The target is an Asp23/Gls24 family envelope stress response protein from Microbacterium sp.: MSDLEPLARRVDDALRAVDGVVDVYAARPLAARVLRTTLDADAPLSAVTENTDGLTVEVSIGVTDASPSVDTARRAAIAVGEALGGTPASLTVRVSRVVRDAGAVGAGGVA

The starting binder is a 126-residue nanobody: EVQLLESGGGLVQAGDSLRLSCAASGRTLSTYDVGWFRQAPGKEREFVAAIASDDGKTYYADSVKGRFTISRDNAKNTVYLQMNSLKPEDTAIYYCAAMRFTASGGTIKFNIFIYWGQGTQVTVSS

The predicted pose of the binder on its target:
């Protein structure tokens, strides 16, 4: 169980480095709340669970509209594949938000 | 389920070329995104190249752009990685990965199954 939490954090970090990904969201909001109250405040946002055939990985991301969302999702899947280190996986990538251009400071000003 | 077998690895000199193959059995690769990844001793597995199933768009790591070319031959159910101008830092075990993307309408949600081959060693001596 503890081995999967570091892996989920690696997945979160990998997603944040993908061109076109602007945010990572809790993949399972209820589960993330439970983890924060029972484990610590920095619980991972992506969900990684182990099955008989490998890993089930669920991620939720916000992406820019500078690229087609499918292209950004592919880059995200590649990044997750790197983070998983060759372990077989079923990956669900949810694009939960599409925002204008990665340069939001210039486009929308400072909030 | 798809089973992948990499081949074409070997020992070569810096500056040489090598062509890796990723052959599939069980299912056709034509509906899968296929990628090459590599892992050097003591390092994490890193992305090399990928080719998309739907439009054939190719993706490359910066470290290999201009030197490596990924291509797909659906008739042979095989994906190739042509590696030119090889450098000692390209030494690694190269793994083929197949990823099936399916998307839901309306809300973009992708379900990806990642299948890995067993790897083929590429060694580039200076």
């Amino acid at each position: 169980m503890s081995d999967l939490e570091p892996l989920a954090r690696r997945v979160d970090d990998a997603l944040r480095a993908v061109d076109g990904v602007v945010d990572v969201y809790a993949a399972r909001p209820l589960a993330a709340r439970v983890l924060r109250t029972t484990l610590d405040a920095d619980a991972p946002l992506s969900a990684v669970t182990e099955n008989t055939d490998g890993l089930t990985v669920e991620v939720s991301i916000g992406v820019t509209d500078a690229s087609p969302s499918v292209d950004t999702a592919r880059r995200a899947a590649i990044a997750v594949g790197e983070a998983l280190g060759g372990t077989p996986a079923s990956l669900t990538v949810r694009v939960s938000r599409v925002v204008r251009d990665a340069g939001a400071v210039g486009a929308g000003g400072v909030a | 389920e798809v089973q992948l077998l990499e081949s074409g690895g070997g020992l070569v000199q810096a500056g040489d070329s090598l062509r890796l193959s990723c052959a599939a059995s069980g299912r056709t690769l034509s509906t899968y995104d296929v990628g090459w990844f590599r892992q050097a001793p003591g390092k994490e597995r890193e992305f090399v190249a990928a080719i998309a199933s739907d439009d054939g768009k190719t993706y490359y790591a910066d470290s290999v752009k201009g030197r490596f070319t990924i291509s797909r031959d659906n008739a042979k159910n095989t994906v190739y990685l042509q590696m030119n101008s090889l450098k000692p830092e390209d030494t690694a075990i190269y793994y083929c990965a197949a990823m099936r993307f399916t998307a839901s309408g309306g809300t973009i949600k992708f379900n990806i199954f990642i299948y890995w081959g067993q790897g083929t060693q590429v060694t580039v001596s200076s």

The site consists of a target helix, running from about Ser69 to Leu84, a short loop, and a strand from Ala89 to Val95. The nanobody's CDR3 loop pairs with that strand through backbone hydrogen bonds, while its Asp33 and Asp54 form salt bridges with target Arg74 on the helix.

All structures and binding changes here come from computation, not experiment. Numbering is sequential along each chain and follows no antibody scheme. Each mutant carries replacements in the nanobody and is built from the best design so far, the incumbent.

## Ile108Thr/Phe113His

In CDR3, Ile108 shares a backbone hydrogen bond with target Val95, and Phe113 rests against target Ser90. Set against the starting design, this mutant is a stronger predicted binder and becomes the incumbent. Thr108 keeps the backbone bond, while His113 stays against Ser90 and adds a hydrogen bond to it. A polar partner may suit that serine better, though either replacement could be responsible.

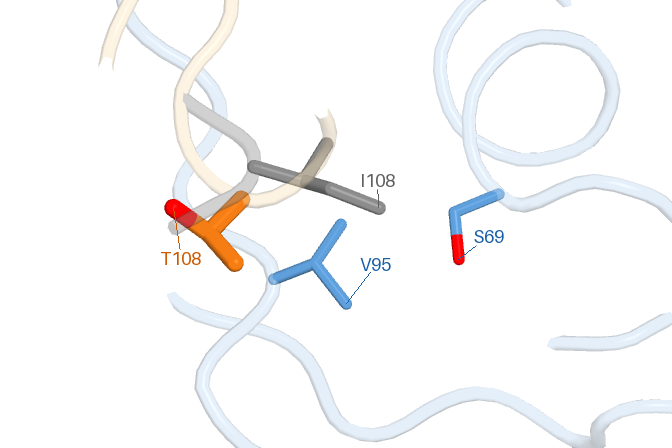
Ile108Thr, with the old side chain gray, the new one orange, and target Ser69 and Val95 blue. The close-ups each come from a single predicted structure, whose polar contacts are dashed; the text follows the consensus of the predictions, so the two can differ.

## Ile112Met/Ile114Val

Ile112 sits among target Ala77, Leu91 and Val93 and pairs with Leu91's backbone; Ile114 pairs with target Ala89. The predicted outcome is a large loss, and the mutant is dropped. No reliable bound structure emerges. Flexible methionine may fit poorly between helix and strand, but the valine could also contribute.

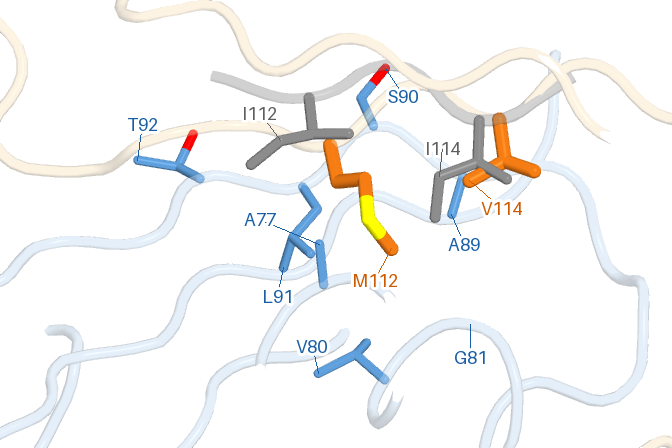
Ile112Met/Ile114Val overlaid on the incumbent's pose, near target Ala77, Ala89 and Leu91.

## Asn111Tyr

Asn111, in CDR3, hydrogen-bonds to target Thr92. In the model, the mutant binds less strongly than the incumbent. Tyrosine leans on Thr92 without the hydrogen bond, and a salt bridge from binder Glu44 to target Arg10 also disappears. Packing seems a poor substitute for the polar contact.

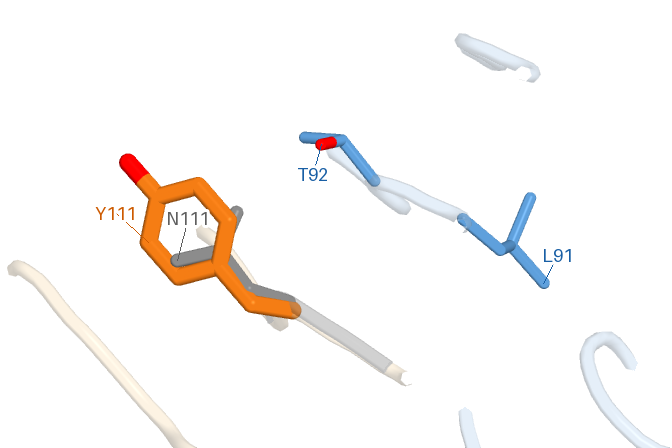
Asn111Tyr beside target Leu91 and Thr92.

## Thr107Leu/Phe110Met

Thr107 only grazes target Ser69 and Val95, whereas Phe110 nestles against target Ser69, Val70, Ala73 and Val95. The computed result is a severe loss of binding. The complex cannot be placed with confidence; losing the ring that spans helix and strand is one plausible cause.

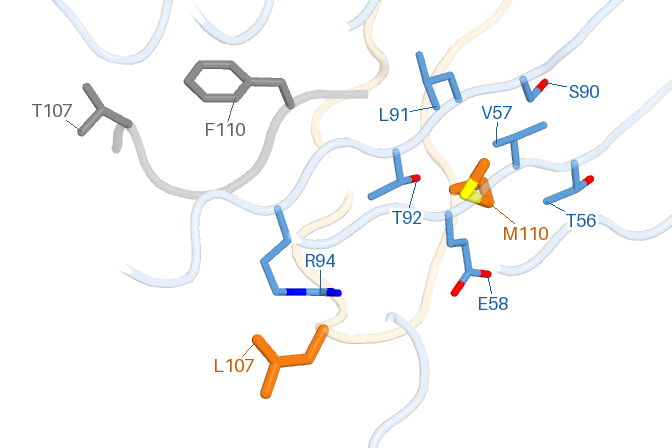
Thr107Leu/Phe110Met overlaid on the incumbent's pose, with target Val57, Leu91, Thr92 and Arg94.

## Ala52Asp/Ile112Val

Ala52, in CDR2, touches target Arg74, and Ile112 lies between helix and strand. This mutant is predicted to bind far more weakly than the incumbent. Its geometry is uncertain. Aspartate might crowd an arginine that already has acidic partners, while valine offers less nonpolar surface.

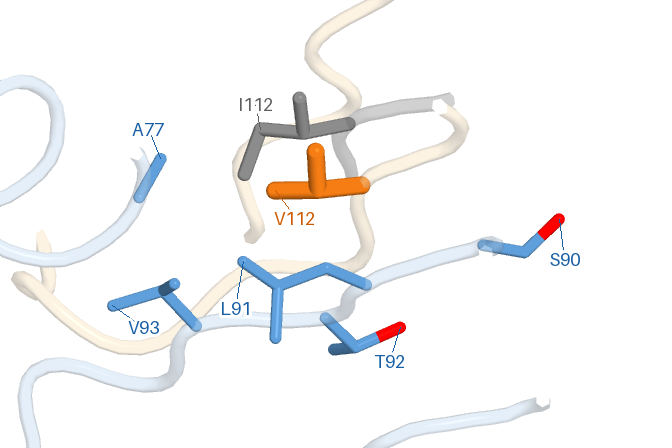
Ile112Val overlaid on the incumbent's pose, near target Ala77, Leu91 and Val93.

## Asp54Trp/Thr108Asn

Asp54, in CDR2, forms a salt bridge with target Arg74, and Thr108 pairs with target Val95. Predicted affinity drops sharply. There is no dependable structure to inspect, but tryptophan removes a complementary charge and adds considerable bulk, which may explain part of the loss.

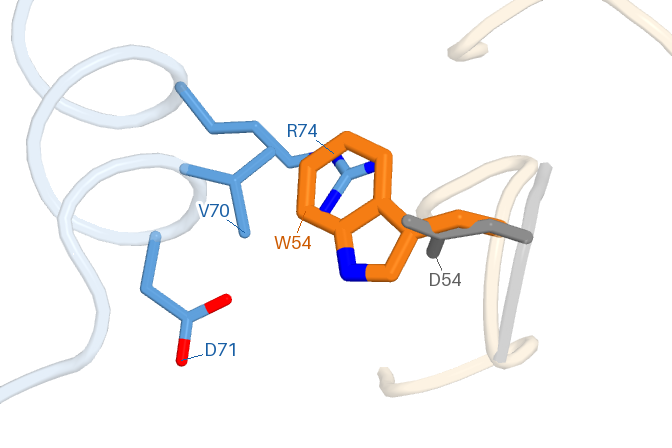
Asp54Trp overlaid on the incumbent's pose, near target Val70, Asp71 and Arg74.

## Asn111Ser

Serine replaces the asparagine that hydrogen-bonds to target Thr92. Compared with the incumbent, the mutant is a weaker predicted binder. Ser111 makes only glancing contact with target Leu91 and Thr92. Polarity alone appears insufficient: the side chain probably needs asparagine's reach and geometry too.

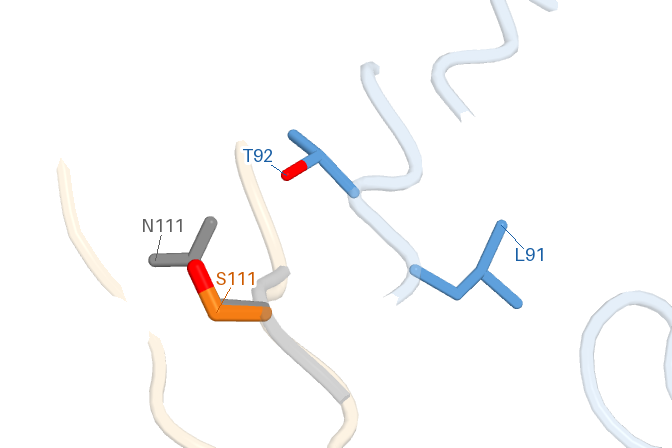
Asn111Ser beside target Leu91 and Thr92.

## Asp54Gly/Ile112Gly

Asp54 pairs its charge with target Arg74, and Ile112 contacts target Ala77, Leu91 and Val93. The modelled effect on binding is a heavy loss, with no convincing complex. Glycine deletes both side chains and may also loosen their loops, making them costlier to order on binding.

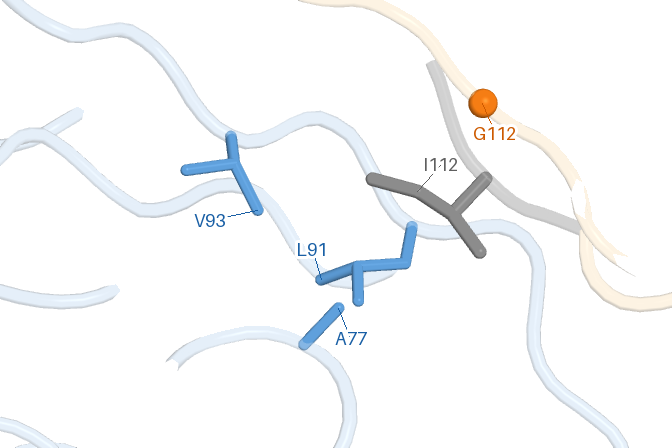
Ile112Gly with target Ala77, Leu91 and Val93.

## Thr108Ile/Ile112Val

This mutant restores the original isoleucine opposite target Val95 and shortens Ile112 beside target Ala77, Leu91 and Val93. It is expected to bind much less strongly than the incumbent.

Both backbone bonds survive, and Ile108 adds packing against Val95. However, Val112 keeps only Leu91 of its neighbours, and binder His113 loses its hydrogen bond to target Ser90. Valine may be too short to reach the helix, although the reversion could share the blame.

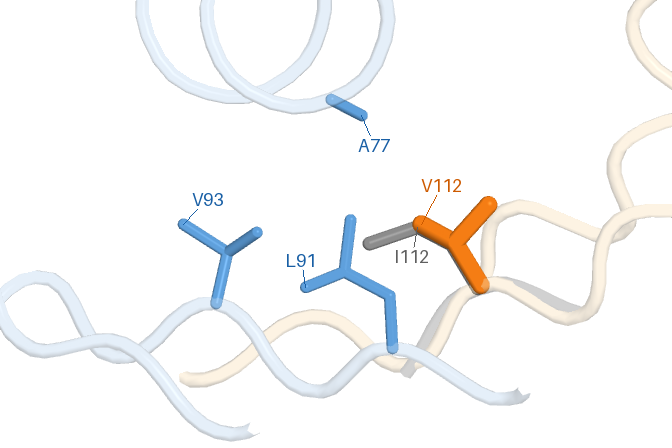
Ile112Val with target Ala77, Leu91 and Val93.

## Phe101Lys/Ile112Phe

Phe101, in CDR3, lies against target Ala73, Arg74 and Ala77, the last also touched by Ile112. The prediction is a large loss of binding, and the arrangement is unresolved. Lysine could be repelled by Arg74, and phenylalanine may be too bulky for position 112.

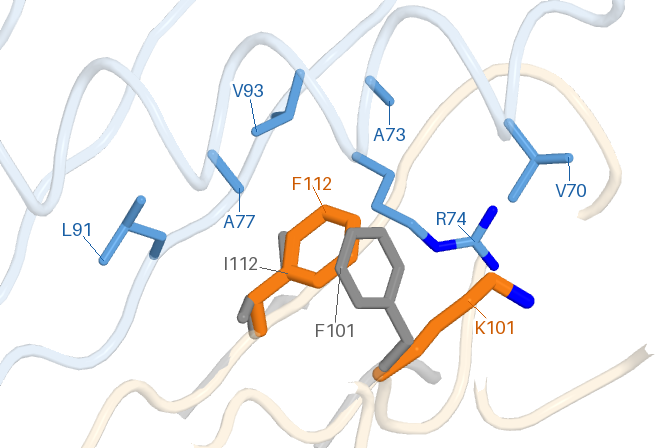
Phe101Lys/Ile112Phe with target Ala73, Arg74, Ala77 and Leu91.

## Lys57Arg/Phe110Gln

Lys57, in CDR2, makes a salt bridge with target Asp71, while Phe110 covers the patch around target Val70 and Ala73. This mutant binds far more weakly in the model, without a trustworthy structure. Since arginine preserves the charge, the likelier problem is polar glutamine on a largely nonpolar surface.

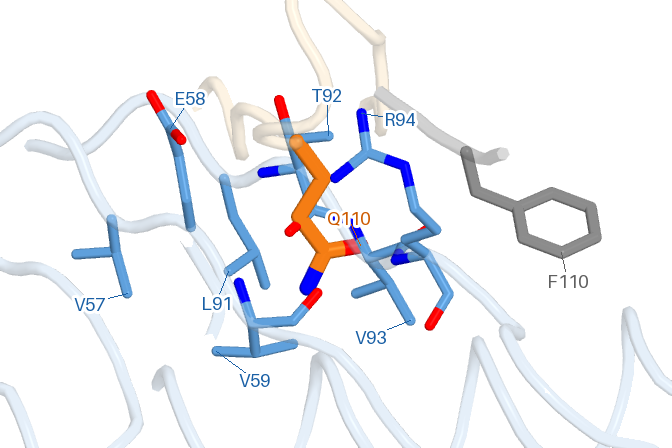
Phe110Gln overlaid on the incumbent's pose, with target Val57, Val59, Leu91 and Val93.

## Ile114Leu

Ile114, late in CDR3, shares a backbone hydrogen bond with target Ala89. With leucine, computed affinity goes down. The bond remains, so the contacts do not explain the loss.

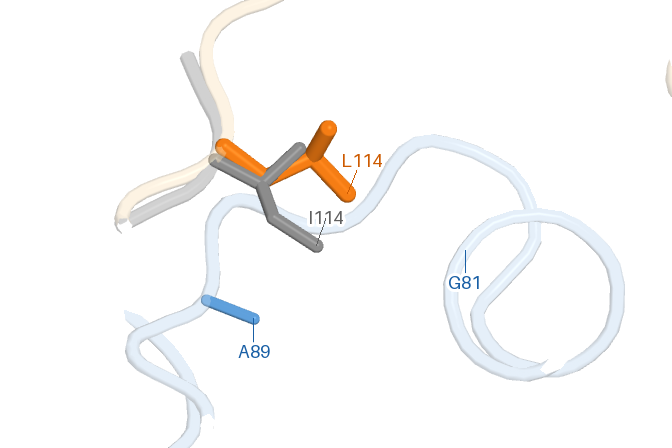
Ile114Leu beside target Gly81 and Ala89.

## Phe101Ile/Lys109Thr

Phe101 covers target Ala73, Arg74 and Ala77. Lys109 touches target Thr92 and lies near target Arg94. Set against the incumbent, this mutant is a stronger predicted binder, and both replacements are carried forward.

Ile101 now packs only against Arg74, Thr109 just brushes the strand, and binder Asp54 sits near the similarly charged target Asp71. None of that is obviously helpful. Relief of repulsion between Lys109 and Arg94 may outweigh it, but neither replacement is tested alone.

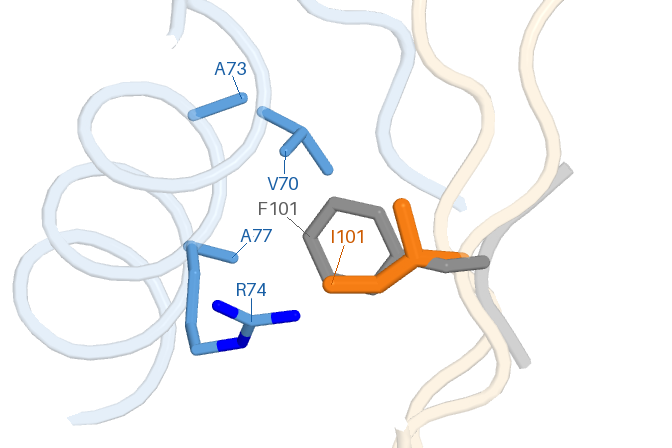
Phe101Ile with target Val70, Ala73, Arg74 and Ala77.

## Phe110His/Ile112Thr

Phe110 and Ile112 together contact target Val70, Ala73 and Ala77 on the helix and Leu91, Val93 and Val95 on the strand. The predicted outcome is a steep loss. No credible complex forms in the model, perhaps because both replacements bring polar groups to a hydrophobic surface.

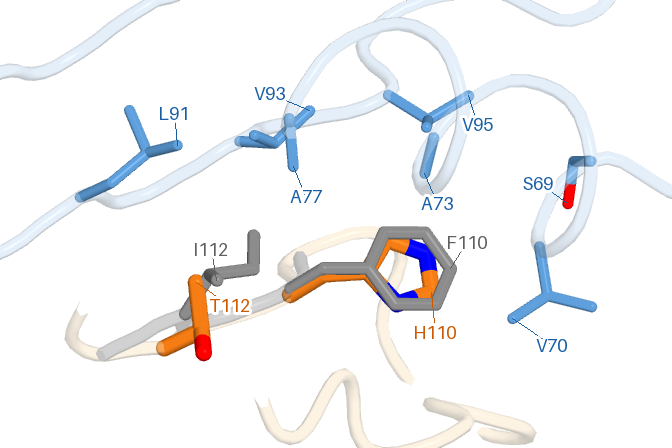
Phe110His/Ile112Thr with target Val70, Ala73, Ala77, Leu91 and Val95.

## Asp33Glu/Ile112Phe

Asp33, in CDR1, forms a salt bridge with target Arg74, and Ile112 sits against target Ala77, Leu91 and Val93. The mutant is expected to bind far less strongly than the incumbent. Its placement is unclear. The longer acid might misalign the salt bridge, or the ring might overfill its space.

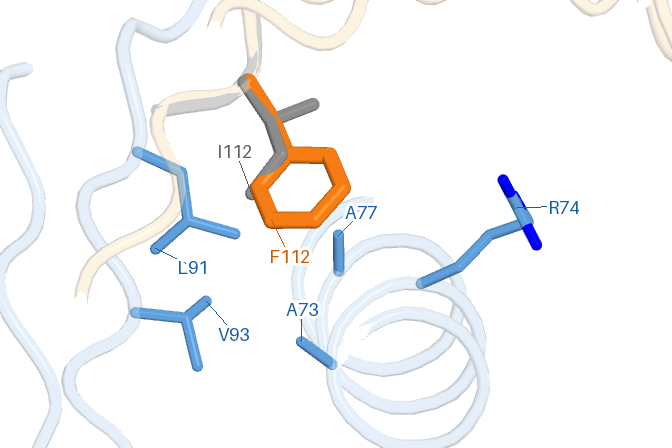
Ile112Phe with target Ala73, Ala77, Leu91 and Val93.

## Met99Ser/Thr108Asp

Met99, early in CDR3, rests on target Ile78, and Thr108 pairs with target Val95. The computed outcome is a major loss of binding, with no settled structure. Serine probably gives up hydrophobic contact, and aspartate may be costly to strip of water beside the valine.

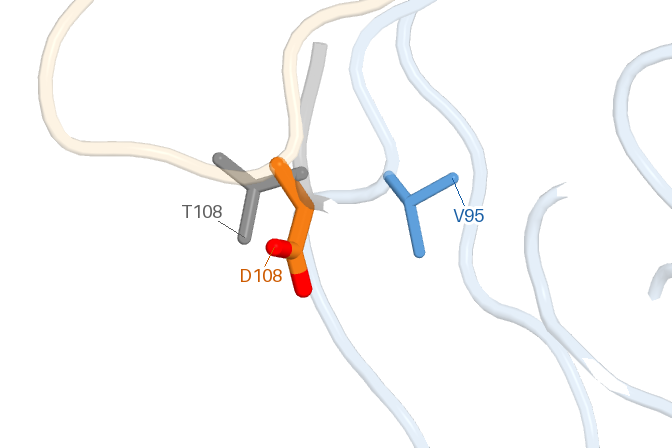
Thr108Asp beside target Val95.

## Met99Thr/Ile112Leu

Met99 and Ile112 touch neighbouring residues of the target helix, Ile78 and Ala77. This mutant is predicted to bind much more weakly than the incumbent. Its contacts cannot be read reliably. Leucine keeps isoleucine's size, so altered branching, the shorter side chain at 99, or both may be responsible.

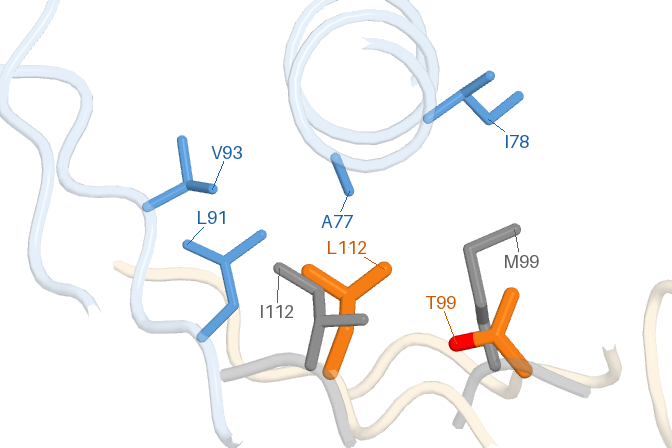
Met99Thr/Ile112Leu with target Ala77, Ile78, Leu91 and Val93.

## Ile114Tyr

Ile114 engages target Ala89 through its backbone. With tyrosine, predicted affinity goes up, and this mutant becomes the incumbent.

Tyr114 retains that bond, packs against target Ala77, Gly81, Ala89 and Leu91, and hydrogen-bonds to the backbone of Ala77 and Gly81. These small helix residues probably leave room for the ring and let its hydroxyl reach the main chain. That apparently outweighs the lost contact between binder Ile112 and target Val93.

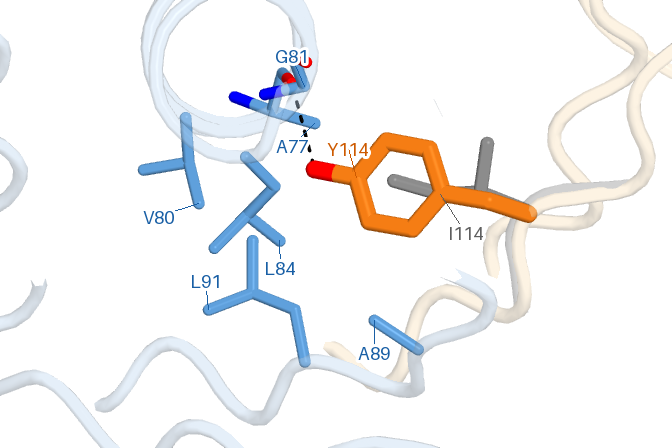
Ile114Tyr with target Ala77, Gly81, Ala89 and Leu91.

## Thr107Lys/Thr108Arg

Thr107 skims target Ser69, and Thr108 pairs with target Val95. The mutant is a roughly equivalent predicted binder, so the incumbent stays. Lys107 remains peripheral, while Arg108 adds packing and a hydrogen bond to Val95's backbone. The cost of immobilizing a long side chain may cancel those gains.

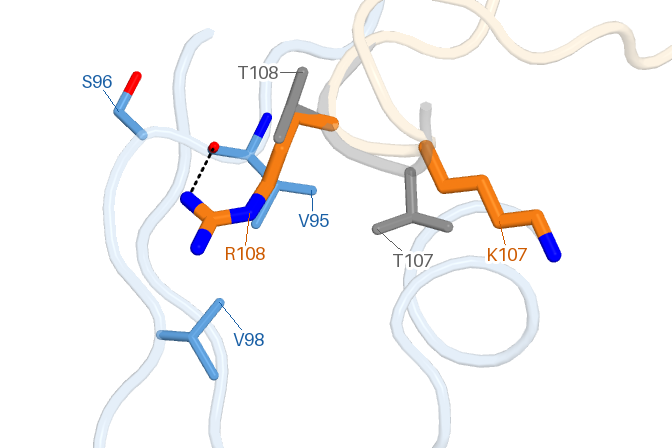
Thr107Lys/Thr108Arg with target Val95, Ser96 and Val98.

## What this target wants

The best design carries Phe101Ile/Ile108Thr/Lys109Thr/Phe113His/Ile114Tyr. Its interface is confidently modelled, and it is predicted to bind far better than the start.

Its sequence is: EVQLLESGGGLVQAGDSLRLSCAASGRTLSTYDVGWFRQAPGKEREFVAAIASDDGKTYYADSVKGRFTISRDNAKNTVYLQMNSLKPEDTAIYYCAAMRITASGGTTTFNIHYYWGQGTQVTVSS

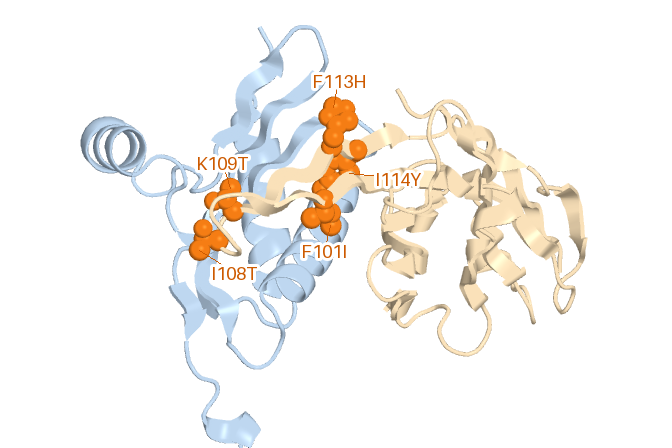
The final complex, with the target pale blue, the binder pale orange and the replaced side chains as orange spheres.

The predictions favor a CDR3 that pairs with the target strand through the backbone at positions 108, 110, 112 and 114, and reaches across to the helix with its side chains. That means a nonpolar ring at 110, isoleucine at 112 and tyrosine at 114. Every mutant altering Phe110 or Ile112 fares far worse, though each also carries a second replacement.

Opposite target Thr92 and Ser90, the predictions favor hydrogen-bonding partners: Asn111 and, less certainly, His113. Along the helix, they support keeping binder Asp33 and Asp54 around target Arg74, and binder Met99 against target Ile78, again on evidence from paired replacements.

They argue against resizing Asn111, reshaping Ile112 and putting polar side chains at 110 or 112. More tentatively, they disfavor positive charge at binder positions 101 and 109, beside the target's arginines.